The target is TsaE, the ATPase subunit of the tRNA threonylcarbamoyltransferase complex, from Aliiroseovarius: MSQAFSHQFHFPSPDHTRRFAENLSTRLRKGDVILLQGGIGAGKTHFARSLIQALQVRTGQIEDVPSPTFTLVQTYDLSPTEVWHADLYRLTHPDEVEELGLTQAFQEAICLVEWPDRLGDLWPDKALLVSFTPVAEDGCEDHRVITFEGDADTWRNRVLKSVPA

The starting design is an 82-residue minibinder: NRLLRRIFSRRFRRRRNRLNRRYADQGFRAYAFLFRDPDDGRIRRVVLGLIPAGVEPTFDNIDGDSLDFDAESLADFVERFA

Modelled complex:
């Protein structure tokens, strides 16, 4: 059993977050699950959108990437890999995670999941947890502290190689 | 919940992707809006609404036709277009 890792970075702008997401997108594969944790407006959707758009550019399958707040799940057929973007904020019954097909998607697609606490016992063992914390200082309104946690063998090198230069 | 399982089934996702490609030249995308029954809190209704490209998919932003489904009518839709 591999060890867990935790790395924390200070990103001074949304553009730094976008560049990290773009870099990480080159290192994703089927079965990868990224859990996005943080309050409203913390940067979760911006990270997910940036990552999906980077995948779309490389595959040539460009379409809008809106927030899935009212749809719960949006899927992108980025052959050969499907991408699922889920926002579980409006989830009210735990059995809905399976009914959405999300547990199967964890094995078959690349998944980006906002508000992952709603997963309960269905939290995937090898997921990457990305936690967004605003910096509460004057002049730092666009700054974020972003914490990456997961299985070290699965994620550590991919996360470290994605830090923008 | 059969309705929920069907809207995220592979057949339905393929149908929605085809619908989106068909309407892309017209500047629209189709989104599935999920509605909960106020009596039991379960999703009992799905509306496929056309949303102008670049606009957030809310029910108020539907511009054009929509298709409204319960579990039985969604099953018919999936079967006819499978």
């Amino acid at each position: 059993m591999s060890q867990a890792f935790s790395h924390q970075f200070h990103f001074p702008s949304p553009d730094h977050t976008r560049r990290f997401a773009e870099n990480l997108s080159t290192r994703l594969r089927k079965g990868d699950v990224i859990l996005l944790q943080g309050g409203i407006g913390a940067g979760k959707t911006h990270f997910a959108r940036s990552l999906i758009q980077a995948l779309q550019v490389r595959t040539g399958q460009i379409e809008d990437v809106p927030s899935p707040t009212f749809t719960l799940v949006q899927t992108y057929d980025l052959s050969p890999t499907e991408v699922w973007h889920a926002d579980l904020y409006r989830l009210t019954h735990p059995d809905e995670v399976e009914e959405l097909g999300l547990t199967q998607a964890f094995q078959e697609a690349i998944c980006l999941v906002e508000w992952p606490d709603r997963l309960g016992d269905l939290w995937p063992d090898k997921a990457l947890l990305v936690s967004f914390t605003p910096v509460a200082e004057d002049g730092c309104e666009d700054h974020r502290v972003i914490t990456f946690e997961g299985d070290a063998d699965t994620w550590r090198n991919r996360v470290l190689k994605s830090v923008p230069a | 919940n059969r309705l929920l399982r069907r809207i995220f089934s592979r057949r339905f996702r393929r149908r929605r992707n085809r619908l989106n490609r068909r309407y892309a030249d017209q500047g629209f995308r189709a989104y599935a809006f999920l509605f909960r029954d106020p009596d039991d809190g379960r999703i009992r209704r799905v509306v496929l609404g056309l949303i102008p490209a670049g606009v957030e998919p809310t029910f108020d932003n539907i511009d054009g036709d929509s298709l409204d489904f319960d579990a039985e009518s969604l099953a018919d839709f999936v079967e006819r277009f499978a």

The site on TsaE includes nonpolar side chains (L72, V73, W84, L100), an acidic helix (D95, E96, E99) preceded by a loop spanning R90 to H93, and another loop running from E63 to L72. The binder meets it with two helices, a strand and several loops. Every structure here is a prediction, and every outcome is computed from the modelled interface rather than measured. Each candidate mutates the incumbent, the best binder design so far, and is compared with it.

## Candidate 1

Binder F8 rests on target V73 and L100, while R16 grazes target T75 and R29 grazes target E63 and D64. What does F8L/R16Q/R29H do?

The calculation strongly disfavors it and finds no reliable binding pose. A smaller nonpolar side chain and reduced positive charge could both contribute, but their effects cannot be separated here.

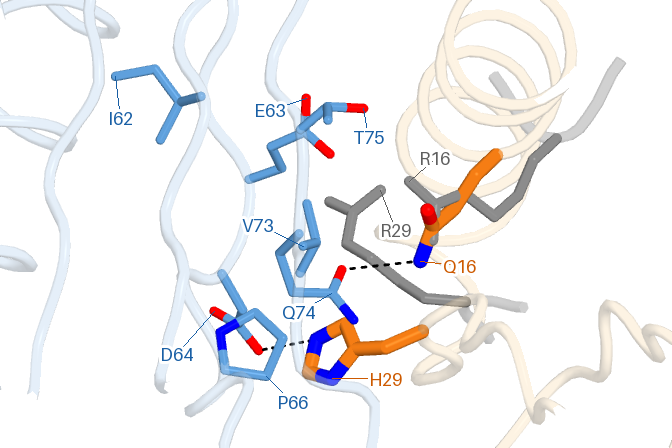
R29H and R16Q near target I62, E63, D64, P66 and V73 to T75, with old side chains gray, new ones orange and target residues blue. Only one of the repeated predictions is pictured each time, with dashes for its possible hydrogen bonds; the text counts only contacts that most of the models share.

## Candidate 2

Binder R36, on the strand, hydrogen-bonds to the target's R90 backbone and T92 and forms a salt bridge with E96. How does R36I fare?

It is a poorer predicted binder, and its placement is uncertain. Isoleucine's side chain has neither charge nor hydrogen-bond donors, so losing that polar network is the likely cause.

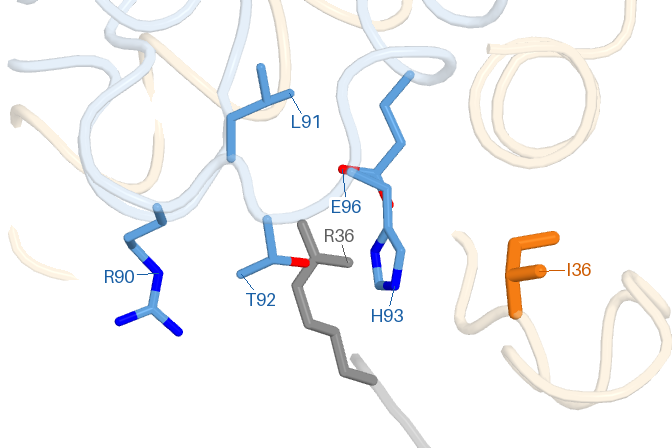
R36I overlaid on the incumbent's pose, beside target R90 to H93 and E96.

## Candidate 3

Binder I7 has no lasting target contact, A32 brushes target T71, and A53 brushes target D64. What follows from I7L/A32P/A53S?

This candidate is favored by the calculation and becomes the incumbent. The mutated residues remain peripheral, with P32 just reaching target F70 and T71. Elsewhere, binder R10 forms a salt bridge with target E108, and binder E56 pairs with target R49 and meets P66, while binder L4 leaves target L100. A subtle repositioning may explain the gain, though no single mutation can be credited.

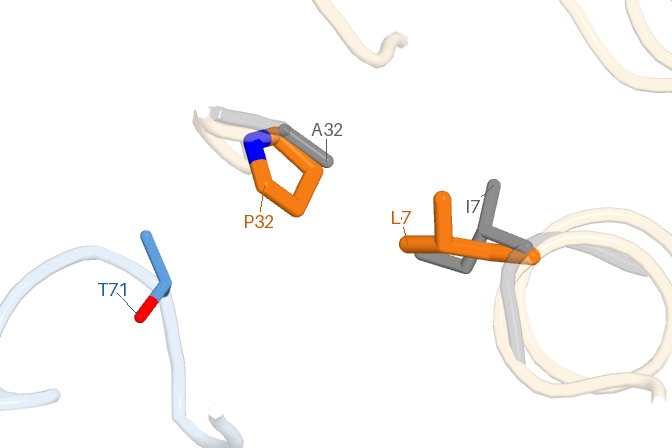
A32P and I7L, shown with target T71.

## Candidate 4

Binder R29 now forms a salt bridge with target E63 and a hydrogen bond to the D64 backbone. Binder F33 lies against target F70, and S53 skims target D64. How does R29Q/F33Y/S53D compare?

It is a much poorer predicted binder, with no dependable pose. Removing a positive charge and adding a negative one beside an acidic loop is plausibly costly. The tyrosine's role is unresolved.

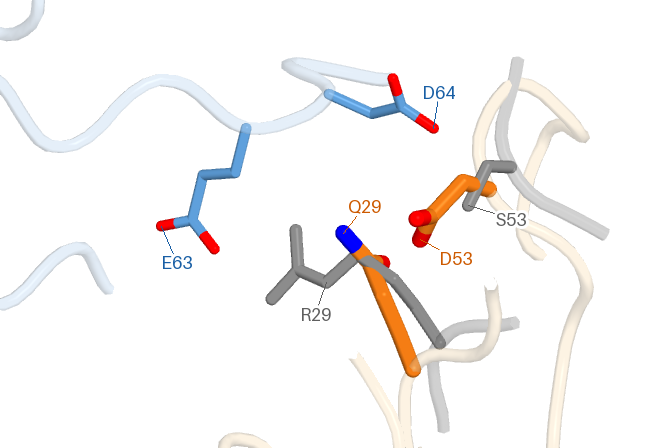
R29Q and S53D overlaid on the incumbent's pose, near target E63 and D64.

## Candidate 5

From the binder's first helix, F8 contacts target V73 and L100. What happens with F8G alone?

It is strongly disfavored by the calculation, and no convincing complex emerges. Glycine removes the ring that covers this nonpolar patch and may also loosen the helix.

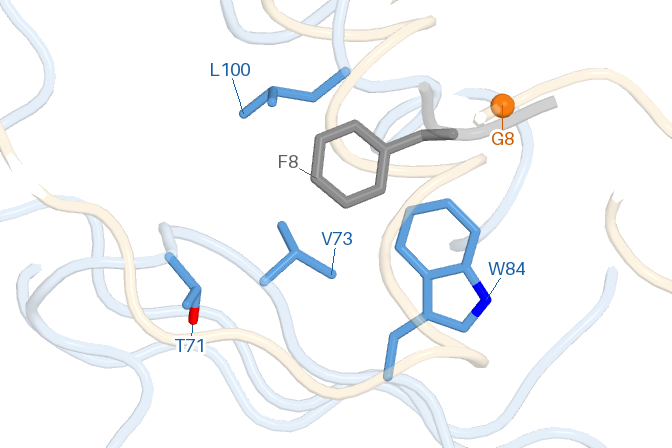
F8G overlaid on the incumbent's pose, with target T71, V73, W84 and L100.

## Candidate 6

Binder L34 touches target L72, F59 touches target F70, and G64 has no regular partner. What is the effect of L34A/F59P/G64P?

The result is a better predicted binder, and all three mutations carry forward. A34 gives up target L72, P59 keeps target F70, and binder F33 and P57 both gain contact with target T71. The prolines may stiffen the loop, or the smaller alanine may let its neighbors settle closer.

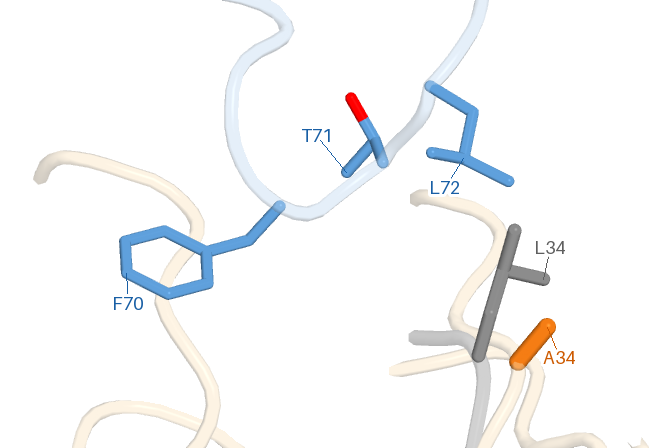
L34A beside target F70, T71 and L72.

## Candidate 7

Binder loop residue R42 leans on target H93 and forms a salt bridge with D95. Where does R42L leave the design?

Predicted binding is essentially unchanged, and the incumbent stays. L42 makes no persistent target contact, so the arginine's interactions appear dispensable. Salt bridges can contribute little when pairing barely repays the cost of shedding water.

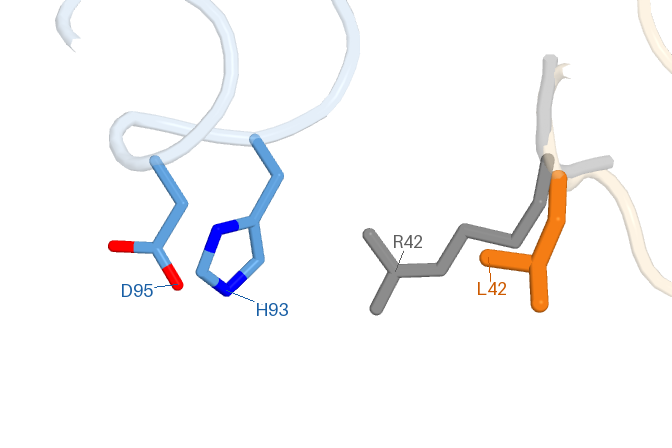
R42L with target H93 and D95.

## Candidate 8

Binder R29 pairs with target E63, F33 covers target F70 and T71, and E56 hydrogen-bonds to the target's S67 backbone. What comes of R29A/F33D/E56Q?

The calculation heavily disfavors it and cannot place it reliably. Alanine cannot keep the salt bridge, and aspartate would put a charge against the target's F70 ring. Either could hurt, as could neutralizing binder E56.

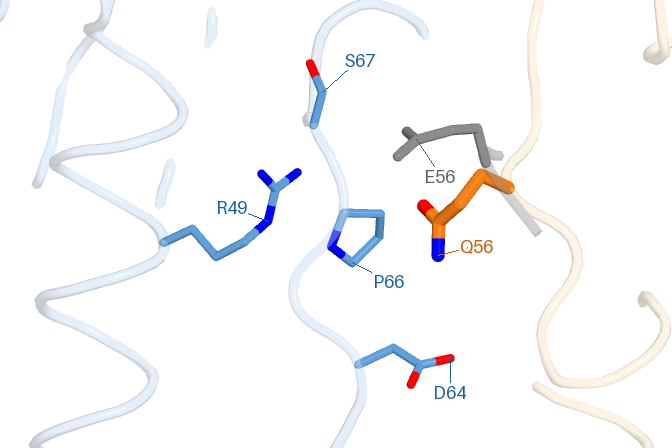
E56Q overlaid on the incumbent's pose, near target R49, D64, P66 and S67.

## Candidate 9

Binder R5 lies along target E99, R10 pairs with target E108, and F33 meets target F70 and T71. How does R5Y/R10P/F33Q perform?

It is a far poorer predicted binder, without a trustworthy pose. Proline removes a charge and may disturb the second helix, while glutamine forfeits aromatic packing. The individual costs are unknown.

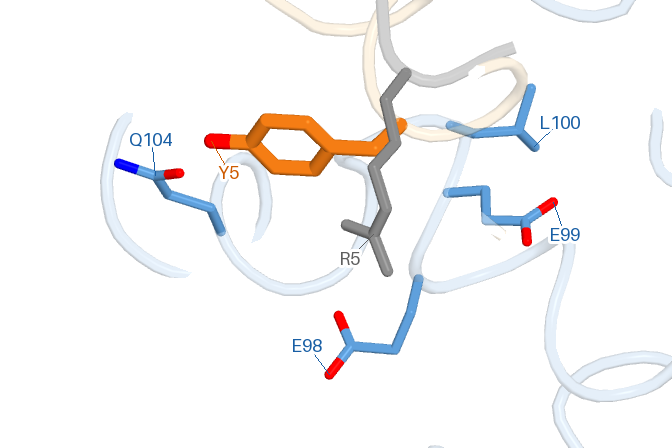
R5Y overlaid on the incumbent's pose, with target E98, E99, L100 and Q104.

## Candidate 10

Binder F8 sits on target V73 and L100, R36 engages target R90, T92 and E96, and D25 has no stable contact. What does F8V/D25P/R36L bring?

It is strongly disfavored by the calculation. V8 touches target V73 and W84 but not L100, L36 only grazes target R90, and P25 stays off the interface. Binder R10 also loses its salt bridge. New contacts with target L72 and E96 apparently fail to compensate, and proline may strain the second helix.

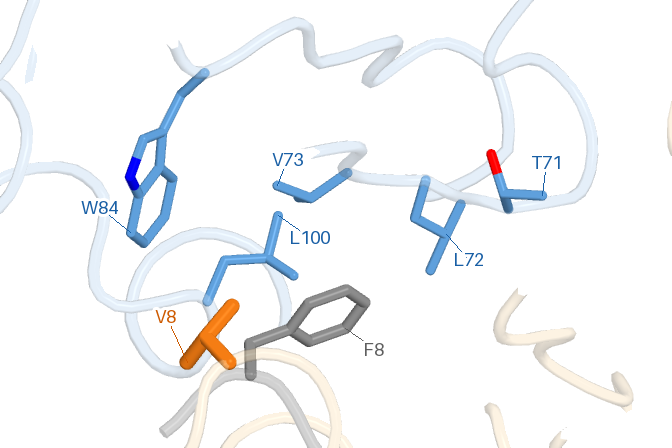
F8V among target T71, L72, V73, W84 and L100.

## Candidate 11

Binder F8 and R36 have those same partners, and R29 pairs with target E63. What about F8L/R29N/R36N?

This is a poorer predicted binder. L8 retains target V73 and L100 and adds W84, N29 merely brushes target D64, and N36 hydrogen-bonds to target R90. Binder A34 gains backbone hydrogen bonds to target F70 and R90. Since leucine preserves the nonpolar contacts, the lost salt bridges are the likelier cause.

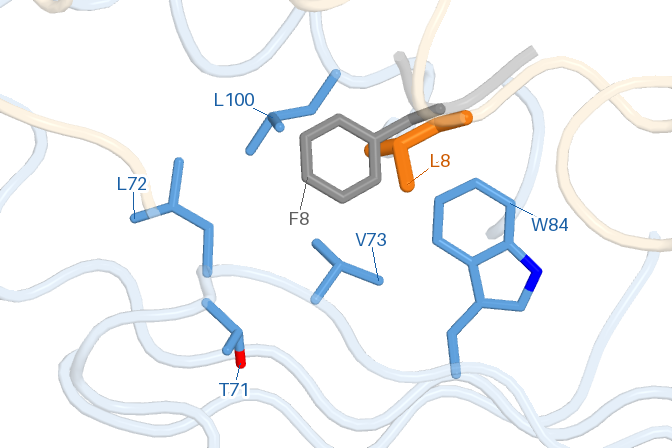
F8L among target T71, L72, V73, W84 and L100.

## Candidate 12

Binder R36 and R42 form salt bridges with target E96 and D95 respectively, and P59 rests on target F70. How does R36A/R42Q/P59A fare?

The calculation disfavors it by a wide margin, leaving the pose uncertain. The earlier single mutations point toward the loss of R36 more than R42, although P59A may add to the cost.

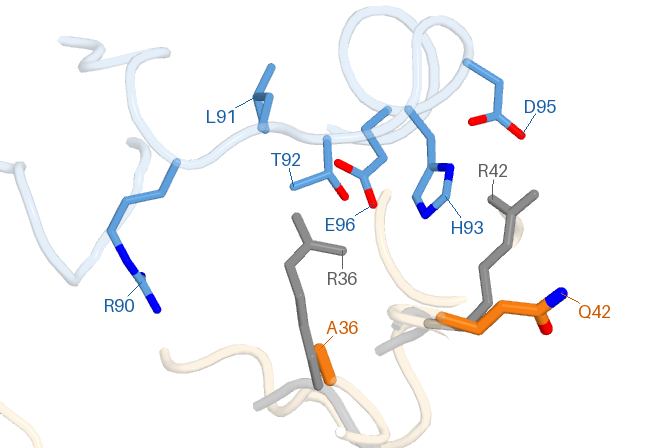
R36A and R42Q overlaid on the incumbent's pose, beside target R90 to H93, D95 and E96.

## Candidate 13

In the binder's second helix, R13 contacts target T75 and W84 and forms a salt bridge with E82. What does R13I do?

It is a better predicted binder and becomes the incumbent. I13 keeps only target W84. Binder R16 and R42 gain hydrogen bonds to target T75 and H93 respectively, and binder I43 meets target E96. A compact nonpolar side chain probably suits the tryptophan, and together with these adjustments seems to outweigh the lost salt bridge.

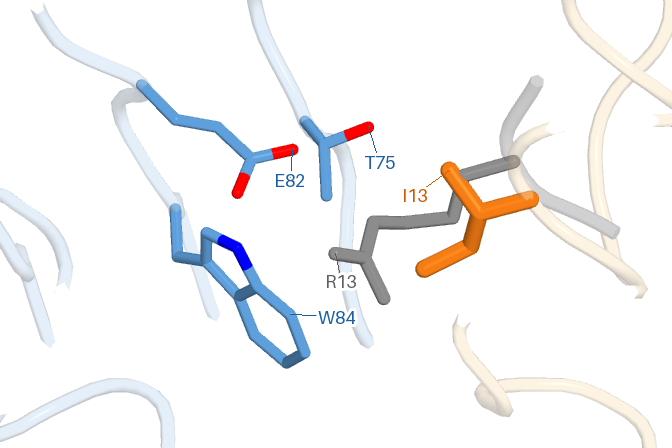
R13I with target T75, E82 and W84.

## Candidate 14

Binder loop residue E56 now only skims target R49, P66 and S67. What is the effect of E56S?

It is strongly disfavored by the calculation. S56 has no lasting contact, and the first helix rearranges its interactions: binder L4 and R5 lose packing against the acidic helix, while R6 reaches target G101. The charge of E56 may help orient the binder, but its faint contacts do not explain so large a loss.

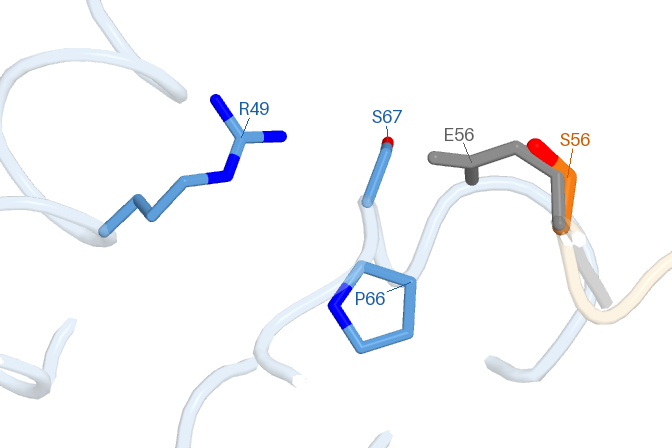
E56S near target R49, P66 and S67.

## Candidate 15

Binder R11 has no consistent partner, I13 touches target W84, and R36 bonds with target R90, T92 and E96. How does R11D/I13R/R36F compare?

It is a poorer predicted binder. D11 stays off the interface, R13 recovers target T75 and E82, and F36 lies against target R90 and L91 without the arginine's polar bonds. Losing those bonds and undoing R13I probably both count against it.

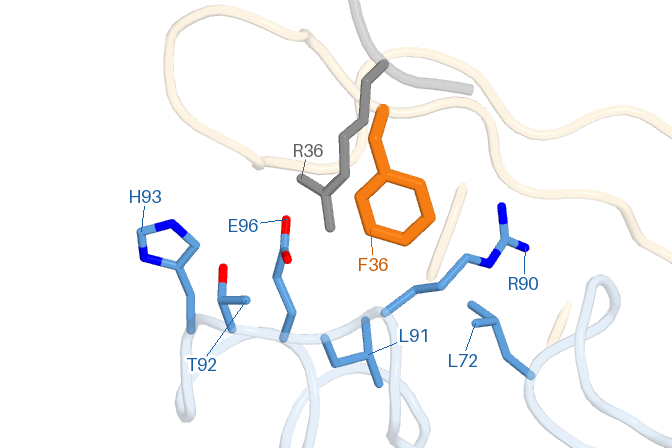
R36F beside target L72, R90 to H93 and E96.

## Candidate 16

Binder R36 again starts with its bonds to target R90, T92 and E96. What happens with R36F alone?

It is a much poorer predicted binder. The ring contacts target L72, R90 and L91, but this packing seems no substitute for the polar network. The preceding candidate's other mutations apparently softened the loss, for reasons the contacts leave unclear.

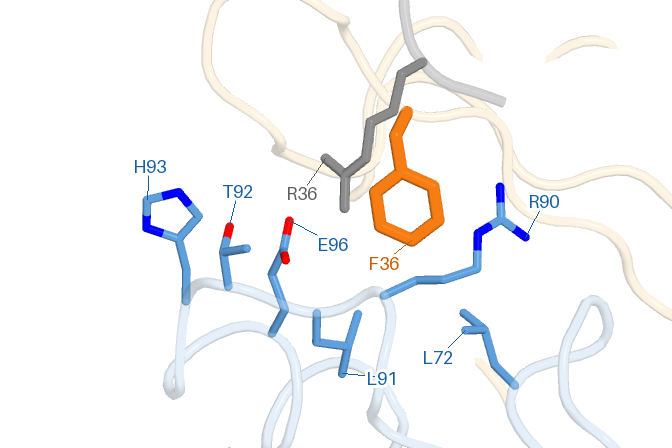
R36F with target L72, R90 to H93 and E96.

## What the predictions favor

The best design is candidate 13, a far better predicted binder than the start, carrying I7L/R13I/A32P/L34A/A53S/F59P/G64P: NRLLRRLFSRRFIRRRNRLNRRYADQGFRAYPFAFRDPDDGRIRRVVLGLIPSGVEPTPDNIDPDSLDFDAESLADFVERFA

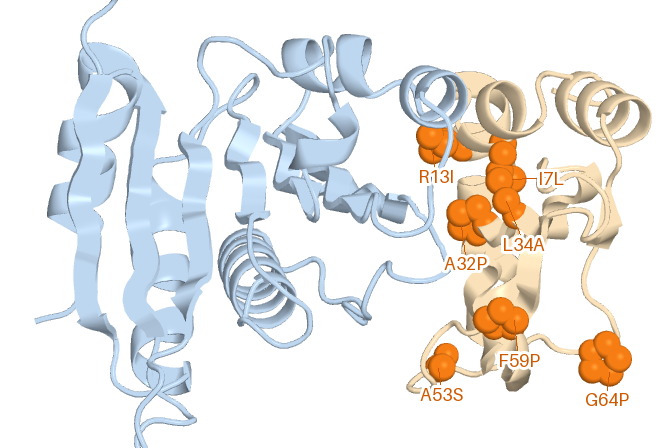
The final complex, with the target pale blue, the binder pale orange and side chains that differ from the start as orange spheres.

Single mutations give the clearest guidance. The predictions favor arginine at binder position 36, bonding to the target's R90 backbone, T92 and E96. They also favor a large nonpolar residue at position 8 against target L72, V73 and L100, isoleucine over arginine at 13 against target W84, and glutamate over serine at 56, although that last preference lacks a clear structural explanation.

Combined mutations suggest, less firmly, keeping a positive charge at binder position 29 near target E63 and phenylalanine at 33 on target F70 and T71. Binder Y31, P32 and P57 to P59 line that same target loop. Position 42 tolerates leucine, so a modelled salt bridge is not always an important one.

The changes to avoid, according to the calculation, are nonpolar replacements at 36, removal of the side chain at 8 and serine at 56, and possibly also prolines within helices or added negative charge near target E63 and D64.